Student: What surface of the target does this nanobody cover?

Tutor: A patch of helices and adjoining loops, including the chain's C-terminal end, on the Antitoxin Xre/MbcA/ParS-like toxin-binding domain-containing protein from Paenibacillus. All structures and binding effects here are computed estimates, untested by experiment.

Student: Here is the target: MRDIYLKEFKPENWANMVQIYQERYAQVDPAIRAKVVESKIPKEIQIVLLPDMGEYLLTWMDRKVPALGNETPLDYLKSEEGTKALKAAILRMPR

And the starting binder, numbered sequentially rather than by an antibody scheme: EVQLVESGGRLVRTGGSLRLSCAASGRTDSIEALGWFRQAPGKEREVVAAINPAYDWTWHADFVKGRFTISRDNAKNTVYLQMNSLKPEDTAVYYCAASTRNTLQGDYDYWGQGTQVTVSS

Predicted structure:
Amino acid sequence: MRDIYLKEFKPENWANMVQIYQERYAQVDPAIRAKVVESKIPKEIQIVLLPDMGEYLLTWMDRKVPALGNETPLDYLKSEEGTKALKAAILRMPR
Amino acid sequence: EVQLVESGGRLVRTGGSLRLSCAASGRTDSIEALGWFRQAPGKEREVVAAINPAYDWTWHADFVKGRFTISRDNAKNTVYLQMNSLKPEDTAVYYCAASTRNTLQGDYDYWGQGTQVTVSS
Repeated sequence: MRDIYLKEFKPENWANMVQIYQERYAQVDPAIRAKVVESKIPKEIQIVLLPDMGEYLLTWMDRKVPALGNETPLDYLKSEEGTKALKAAILRMPR
Repeated sequence: EVQLVESGGRLVRTGGSLRLSCAASGRTDSIEALGWFRQAPGKEREVVAAINPAYDWTWHADFVKGRFTISRDNAKNTVYLQMNSLKPEDTAVYYCAASTRNTLQGDYDYWGQGTQVTVSS
């Protein structure tokens, strides 16, 4: 799965998604944001996921996800290529 | 084709709890989302909760957050709606639905027959 997502990753699409979520991220309860700010999760991923997932984001990061080939989001974050692949996967998540 | 059969709808008192079940059969490997919808008399059908198994992601409408929870079993062919703190406003026919598209709040392709939930004062 990682190679497929990595080939799909387009930085401009990711940057646009981050921009779309900026206002919603700013409206997230500051106490919830504080719990996530000290995590290993890249800031841009926090911006895109926290408004929809809330605190579940912390749990989701360590769950085996079928769309990630039953690896965890934290496993993807171990490399730059994995991080790009994770961003591409997040762009495909249903809304 | 996908077939969906709901069960568990009944009369309950305000403040009560109820669990709805939906059994999926047929080409279940094509399902990308499962959801619960409801329709009260004279109102439009509305999405209540949805789950995308591939992303392990659930979604709940604001009017049920904290009260209703969608879940699925390990076999992934049955989805549930746990309904707590029921109000008369929750009275509706509840439908299970499945989508073969990568969406949660969009159009659903397959629908069950519905199960009636009635919440009395």

What happens on swapping binder tyrosine 55 to valine and leucine 104 to isoleucine?

Tutor: Tyr55, in CDR2, hydrogen-bonds through its backbone to target Trp60 and rests against Ala67, Met93 and Pro94. Leu104, in CDR3, also meets target Pro94. The variant is predicted to diminish binding. No reliable pose emerges, but valine may be too short to replace the ring.

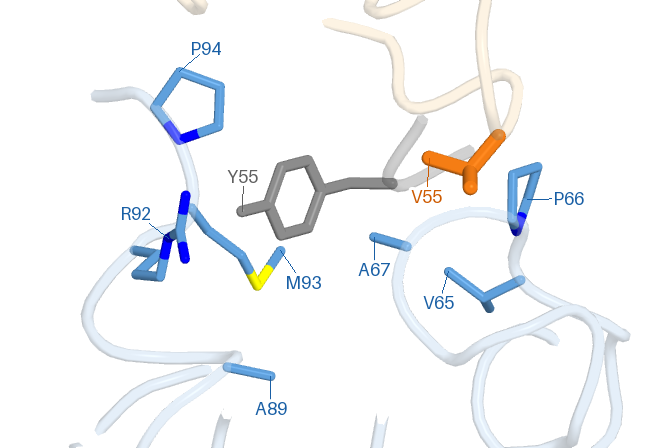
Tyrosine 55 to valine is overlaid near target Ala67 and Met93, with the old side chain gray, the new orange and target residues blue. Throughout, dashed lines are the polar contacts of just the one model drawn; the text follows the consensus of the predictions, so the two can differ.

Student: And tyrosine 55 to glutamate with threonine 103 to valine?

Tutor: That replaces the same ring, plus a CDR3 residue grazing target Pro94. It is inferior by the score, and its placement is uncertain. A charge probably suits this greasy patch poorly.

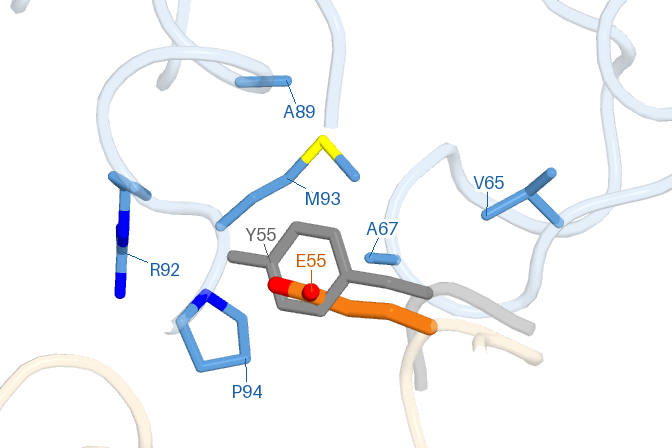
Tyrosine 55 to glutamate is overlaid near target Met93 and Pro94.

Student: What about proline 53 to glycine, tyrosine 55 to tryptophan and asparagine 102 to glycine?

Tutor: Near the ring, binder Pro53 brushes target Pro66, while Asn102 hydrogen-bonds to target Arg92's backbone. Predicted binding is about unchanged, so the parent sequence stays. Tryptophan keeps tyrosine's contacts and adds target Ala89 and Arg92, but Gly102 loses the hydrogen bond. Gain and loss may cancel.

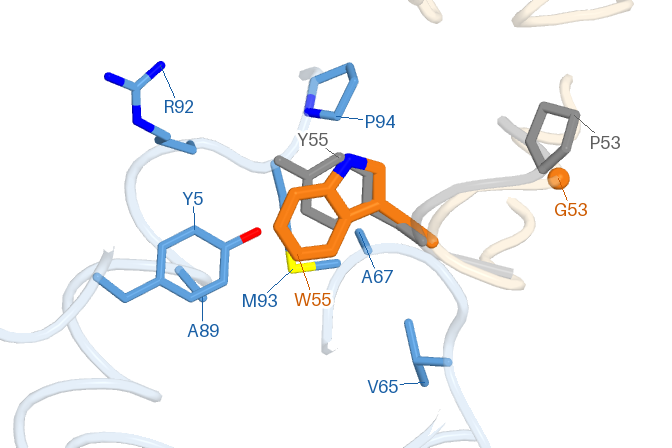
Tyrosine 55 to tryptophan and proline 53 to glycine appear with target Ala89 and Arg92.

Student: Alanine 54 to serine, with tyrosine 55 to glutamate?

Tutor: Ala54 shares a backbone hydrogen bond with target Ala67, which the ring also touches. This is expected to reduce affinity. The pose is unresolved, though both glutamate variants fit a penalty for burying charge.

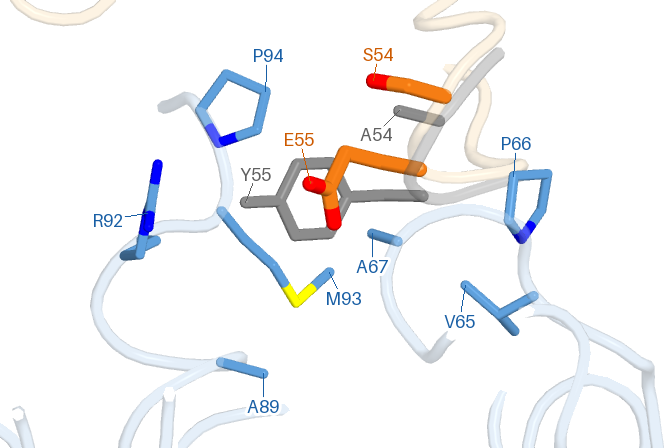
Tyrosine 55 to glutamate and alanine 54 to serine are overlaid near target Ala67.

Student: Asparagine 52 to lysine and tyrosine 55 to leucine?

Tutor: Both original residues lean on target Pro94. The variant is inferior by the score, with no dependable pose. Hydrophobicity alone may not replace a flat ring, or lysine may be responsible.

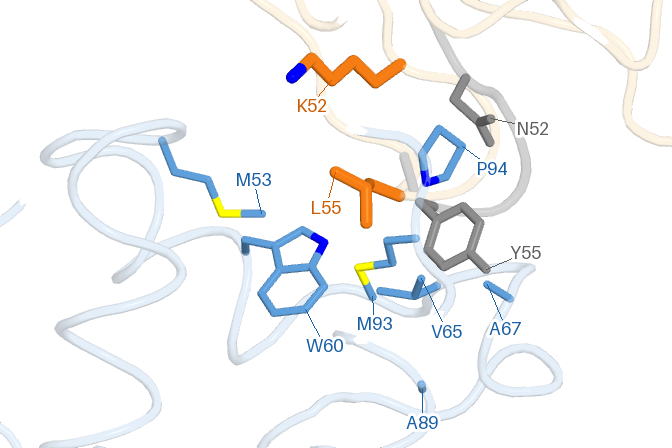
Tyrosine 55 to leucine and asparagine 52 to lysine appear with target Met93 and Pro94.

Student: How about aspartate 56 to proline and threonine 103 to arginine?

Tutor: Binder Asp56 forms a salt bridge with target Arg63 and a backbone hydrogen bond to target Tyr56; Thr103 skims target Pro94. The pair is predicted to diminish binding. The new contacts are unclear, but proline lacks both the charge and a backbone NH, which may matter.

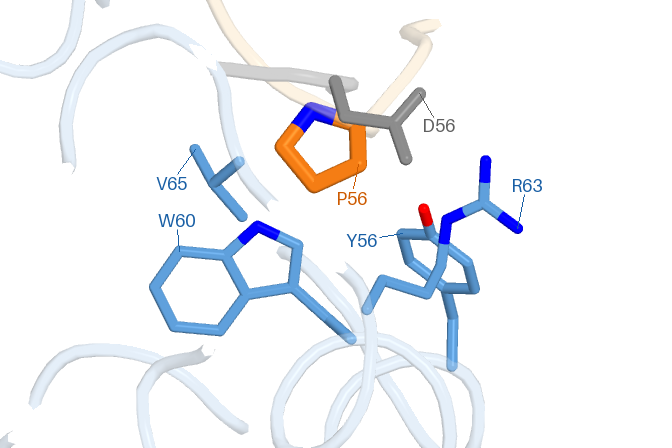
Aspartate 56 to proline is overlaid near target Tyr56 and Arg63.

Student: Alanine 54 to valine and tyrosine 55 to phenylalanine?

Tutor: Both old residues meet target Ala67. This is expected to enhance affinity and becomes the parent sequence. Both backbone bonds persist, Val54 now nestles against target Ala67, and Phe55 adds target Arg92. Fuller packing probably helps, though neither swap is isolated.

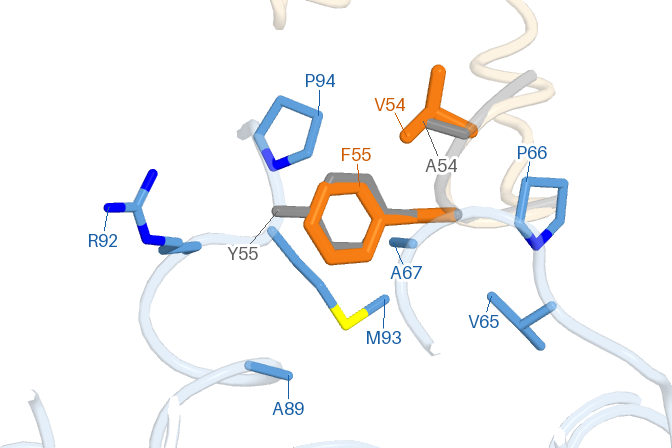
Tyrosine 55 to phenylalanine and alanine 54 to valine appear with target Ala67 and Arg92.

Student: Asparagine 52 to tyrosine, aspartate 56 to lysine and glutamine 105 to isoleucine?

Tutor: Asn52 meets target Pro94, Asp56 pairs with target Arg63, and Gln105 grazes target Arg95. The variant is far inferior by the score and cannot be placed reliably. Lysine plausibly turns attraction to that Arg63 into repulsion.

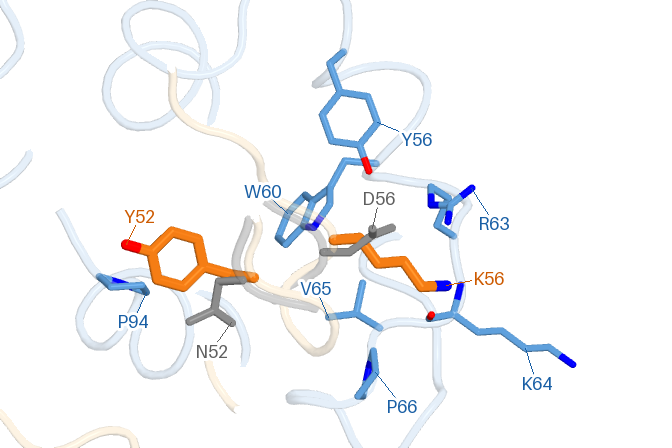
Asparagine 52 to tyrosine and aspartate 56 to lysine are overlaid near target Arg63 and Pro94.

Student: Phenylalanine 55 to tyrosine with threonine 58 to proline?

Tutor: Phe55 lies against target Ala67 and Arg92 through Pro94; Thr58 has no steady partner. The pair is expected to reduce affinity. Without a trustworthy pose, contacts cannot explain why.

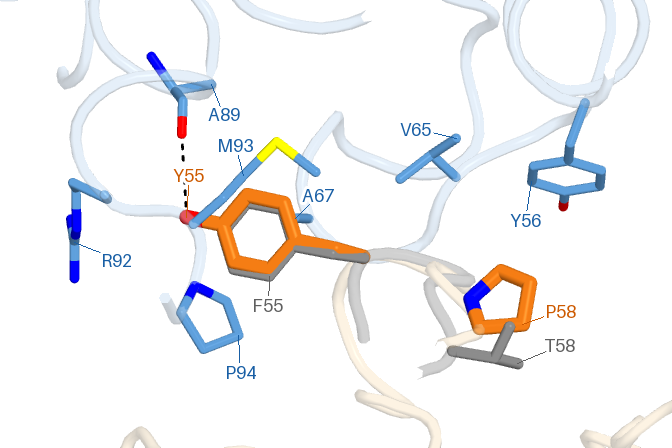
Phenylalanine 55 to tyrosine and threonine 58 to proline appear with target Tyr56 and Met93.

Student: Aspartate 56 to isoleucine and leucine 104 to valine?

Tutor: The originals engage target Arg63 and Pro94, respectively. This is predicted to diminish binding sharply. The geometry is uncertain, but isoleucine cannot form the salt bridge, and valine may reach less far.

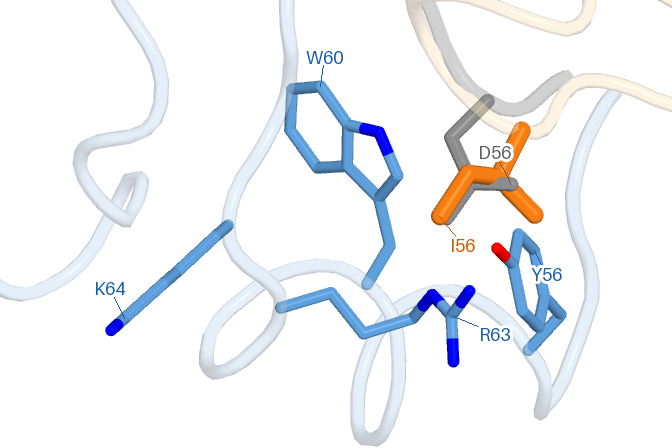
Aspartate 56 to isoleucine is overlaid near target Trp60 and Arg63.

Student: Valine 54 to isoleucine and phenylalanine 55 to tyrosine?

Tutor: Both parent residues press on target Ala67. The variant is far inferior by the score. No convincing pose accounts for so large an effect from such small additions.

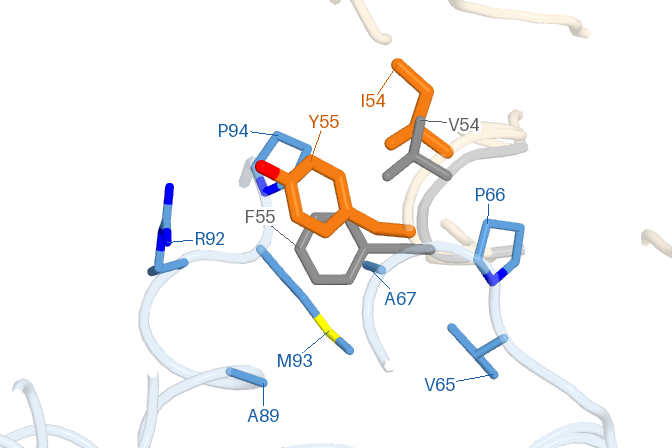
Phenylalanine 55 to tyrosine and valine 54 to isoleucine appear with target Pro66 and Ala67.

Student: Phenylalanine 55 to isoleucine and glutamine 105 to isoleucine?

Tutor: Phe55 covers the patch around target Met93, whereas Gln105 hardly reaches target Arg95. This is expected to reduce affinity greatly. The pose is unsettled, with loss of the ring the likelier cause.

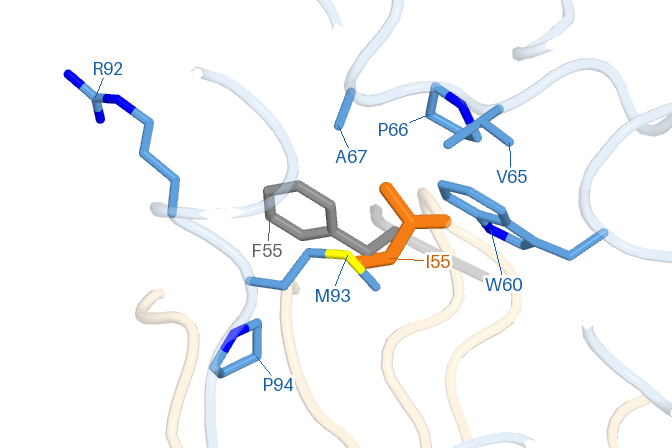
Phenylalanine 55 to isoleucine is overlaid near target Met93 and Pro94.

Student: Proline 53 to isoleucine, phenylalanine 55 to tyrosine and glutamine 105 to lysine?

Tutor: Phe55 covers that same patch, while Pro53 and Gln105 brush target Pro66 and Arg95. The trio is predicted to boost binding and becomes the parent sequence. Tyr55 reaches target Ala89 and hydrogen-bonds to its backbone, and binder Trp57 gains target Tyr56. Ile53 and Lys105 stay peripheral, while binder Asp56 and Asn102 each lose a hydrogen bond. The hydroxyl may help, but only in context, since earlier returns to tyrosine score worse.

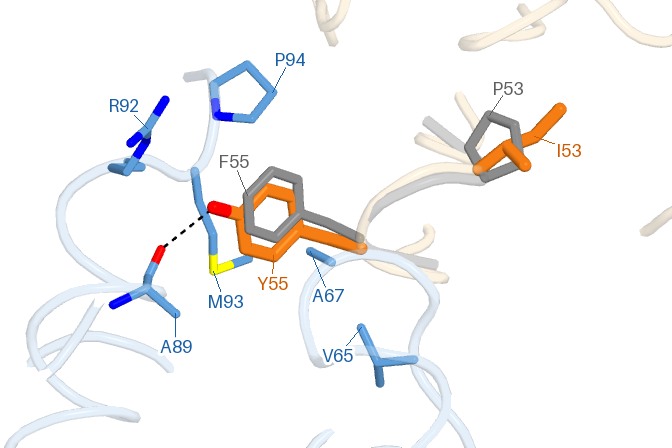
Phenylalanine 55 to tyrosine and proline 53 to isoleucine appear with target Ala89 and Met93.

Student: Valine 54 to tryptophan and tryptophan 59 to tyrosine?

Tutor: Val54 sits on target Ala67, and Trp59 skims target Asp52. The variant is inferior by the score. Trp54 adds target Pro66, but Tyr59 has no steady contact and Tyr55 loses its packing against target Ala89. The bulk may shift the neighboring ring.

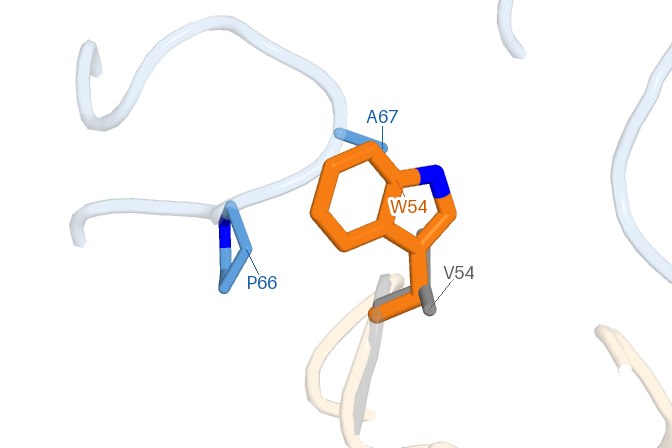
Valine 54 to tryptophan appears with target Pro66 and Ala67.

Student: Threonine 58 to proline and threonine 103 to serine?

Tutor: These threonines lightly touch target Tyr56 and Pro94, respectively. The variant is superior by the score and becomes the parent sequence. Pro58 settles against target Tyr56 as binder Trp57 leaves it, and Ser103 remains marginal. Proline against an aromatic ring may help, although the same swap appears in an inferior variant earlier.

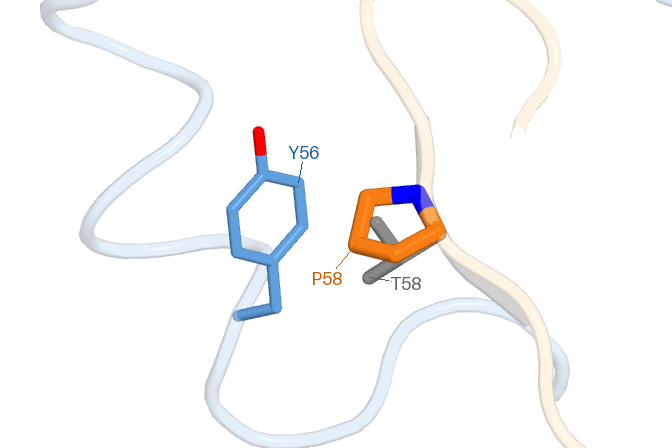
Threonine 58 to proline appears with target Tyr56.

Student: Valine 54 to isoleucine and asparagine 102 to methionine?

Tutor: Val54 rests on target Ala67, and Asn102 on target Pro94. This is predicted to diminish binding substantially. Ile54 keeps valine's contacts, but binder positions 52 and 102 no longer fit snugly against target Pro94, and Tyr55 loses target Ala89. The larger side chains may unseat their neighbors.

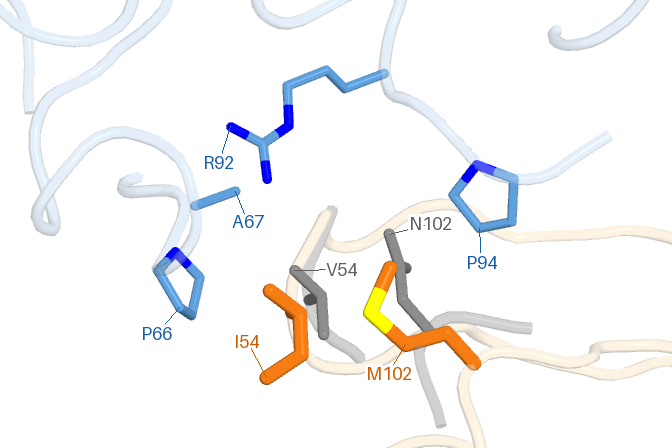
Valine 54 to isoleucine and asparagine 102 to methionine appear with target Ala67 and Pro94.

Student: Serine 103 to glycine and leucine 104 to threonine?

Tutor: Ser103 grazes target Pro94, while Leu104 covers target Pro94 and Arg95. This is expected to reduce affinity markedly. Neither replacement holds a contact, Asn52 loses target Pro94, and Tyr55 leaves target Ala89 to bond with Arg92's backbone. Leucine probably braces the binder against the target's tail.

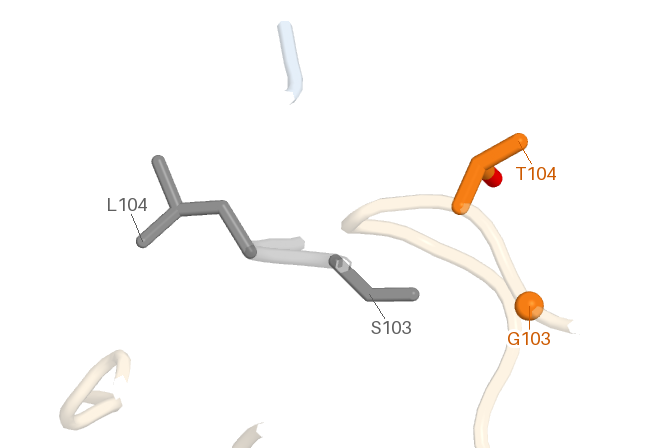
Leucine 104 to threonine and serine 103 to glycine are overlaid, with no target residue close enough to draw.

Student: Tyrosine 55 to phenylalanine and tryptophan 57 to phenylalanine?

Tutor: Tyr55 bonds to target Ala89, and Trp57 contacts target Asp52, Met53 and Met93. Expected affinity is essentially level, so the parent sequence stays. Phe55 keeps the packing without that bond, and Phe57 trades target Asp52 for Pro94. The rings seem to matter more than the hydroxyl.

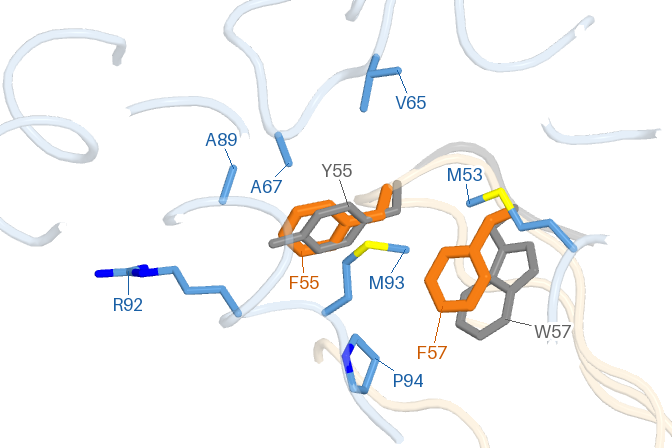
Tyrosine 55 to phenylalanine and tryptophan 57 to phenylalanine appear with target Met53 and Met93.

Student: Asparagine 52 to aspartate, aspartate 56 to glutamine and serine 103 to methionine?

Tutor: Asn52 and, faintly, Ser103 touch target Pro94; Asp56 pairs with target Arg63. The variant is far inferior by the score, with no credible pose. Losing the salt bridge is again a plausible cause.

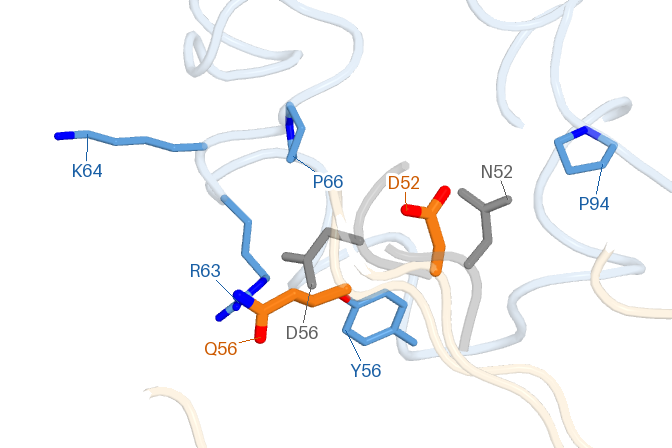
Aspartate 56 to glutamine and asparagine 52 to aspartate are overlaid near target Arg63 and Pro94.

Student: Which design comes out best overall?

Tutor: This one: EVQLVESGGRLVRTGGSLRLSCAASGRTDSIEALGWFRQAPGKEREVVAAINIVYDWPWHADFVKGRFTISRDNAKNTVYLQMNSLKPEDTAVYYCAASTRNSLKGDYDYWGQGTQVTVSS

It carries proline 53 to isoleucine, alanine 54 to valine, threonine 58 to proline, threonine 103 to serine and glutamine 105 to lysine. It is far superior to the start by the score, with a confidently modeled interface.

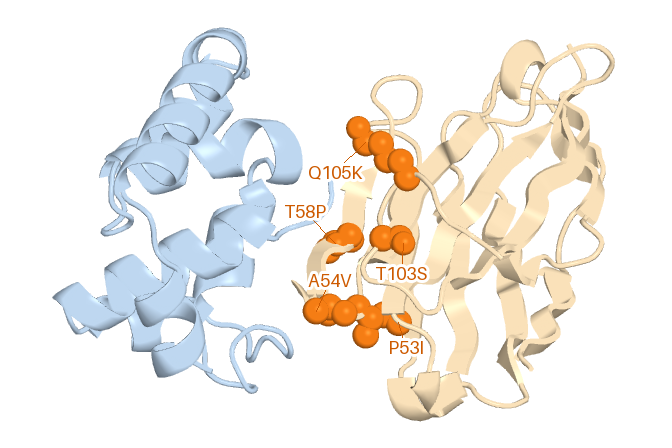
The final complex shows the target in pale blue, the binder in pale orange and side chains differing from the start as orange spheres.

Student: So what does this target want from a binder?

Tutor: The predictions favor an interface led by CDR2. Binder position 55 suits an aromatic ring against target Ala67, Met93 and Pro94, and position 56 an aspartate facing target Arg63. Around these, the models favor Val54 on target Ala67, an aromatic at 57 against target Met53 and Met93, and, in this background, Pro58 on target Tyr56. Binder Asn52, Asn102 and Leu104 enclose target Pro94.

The predictions disfavor variants with an aliphatic or acidic residue at binder position 55, a replacement for Asp56 or Leu104, or something larger than valine at 54. Every swap comes with others, so these preferences are inferences, best judged in combination.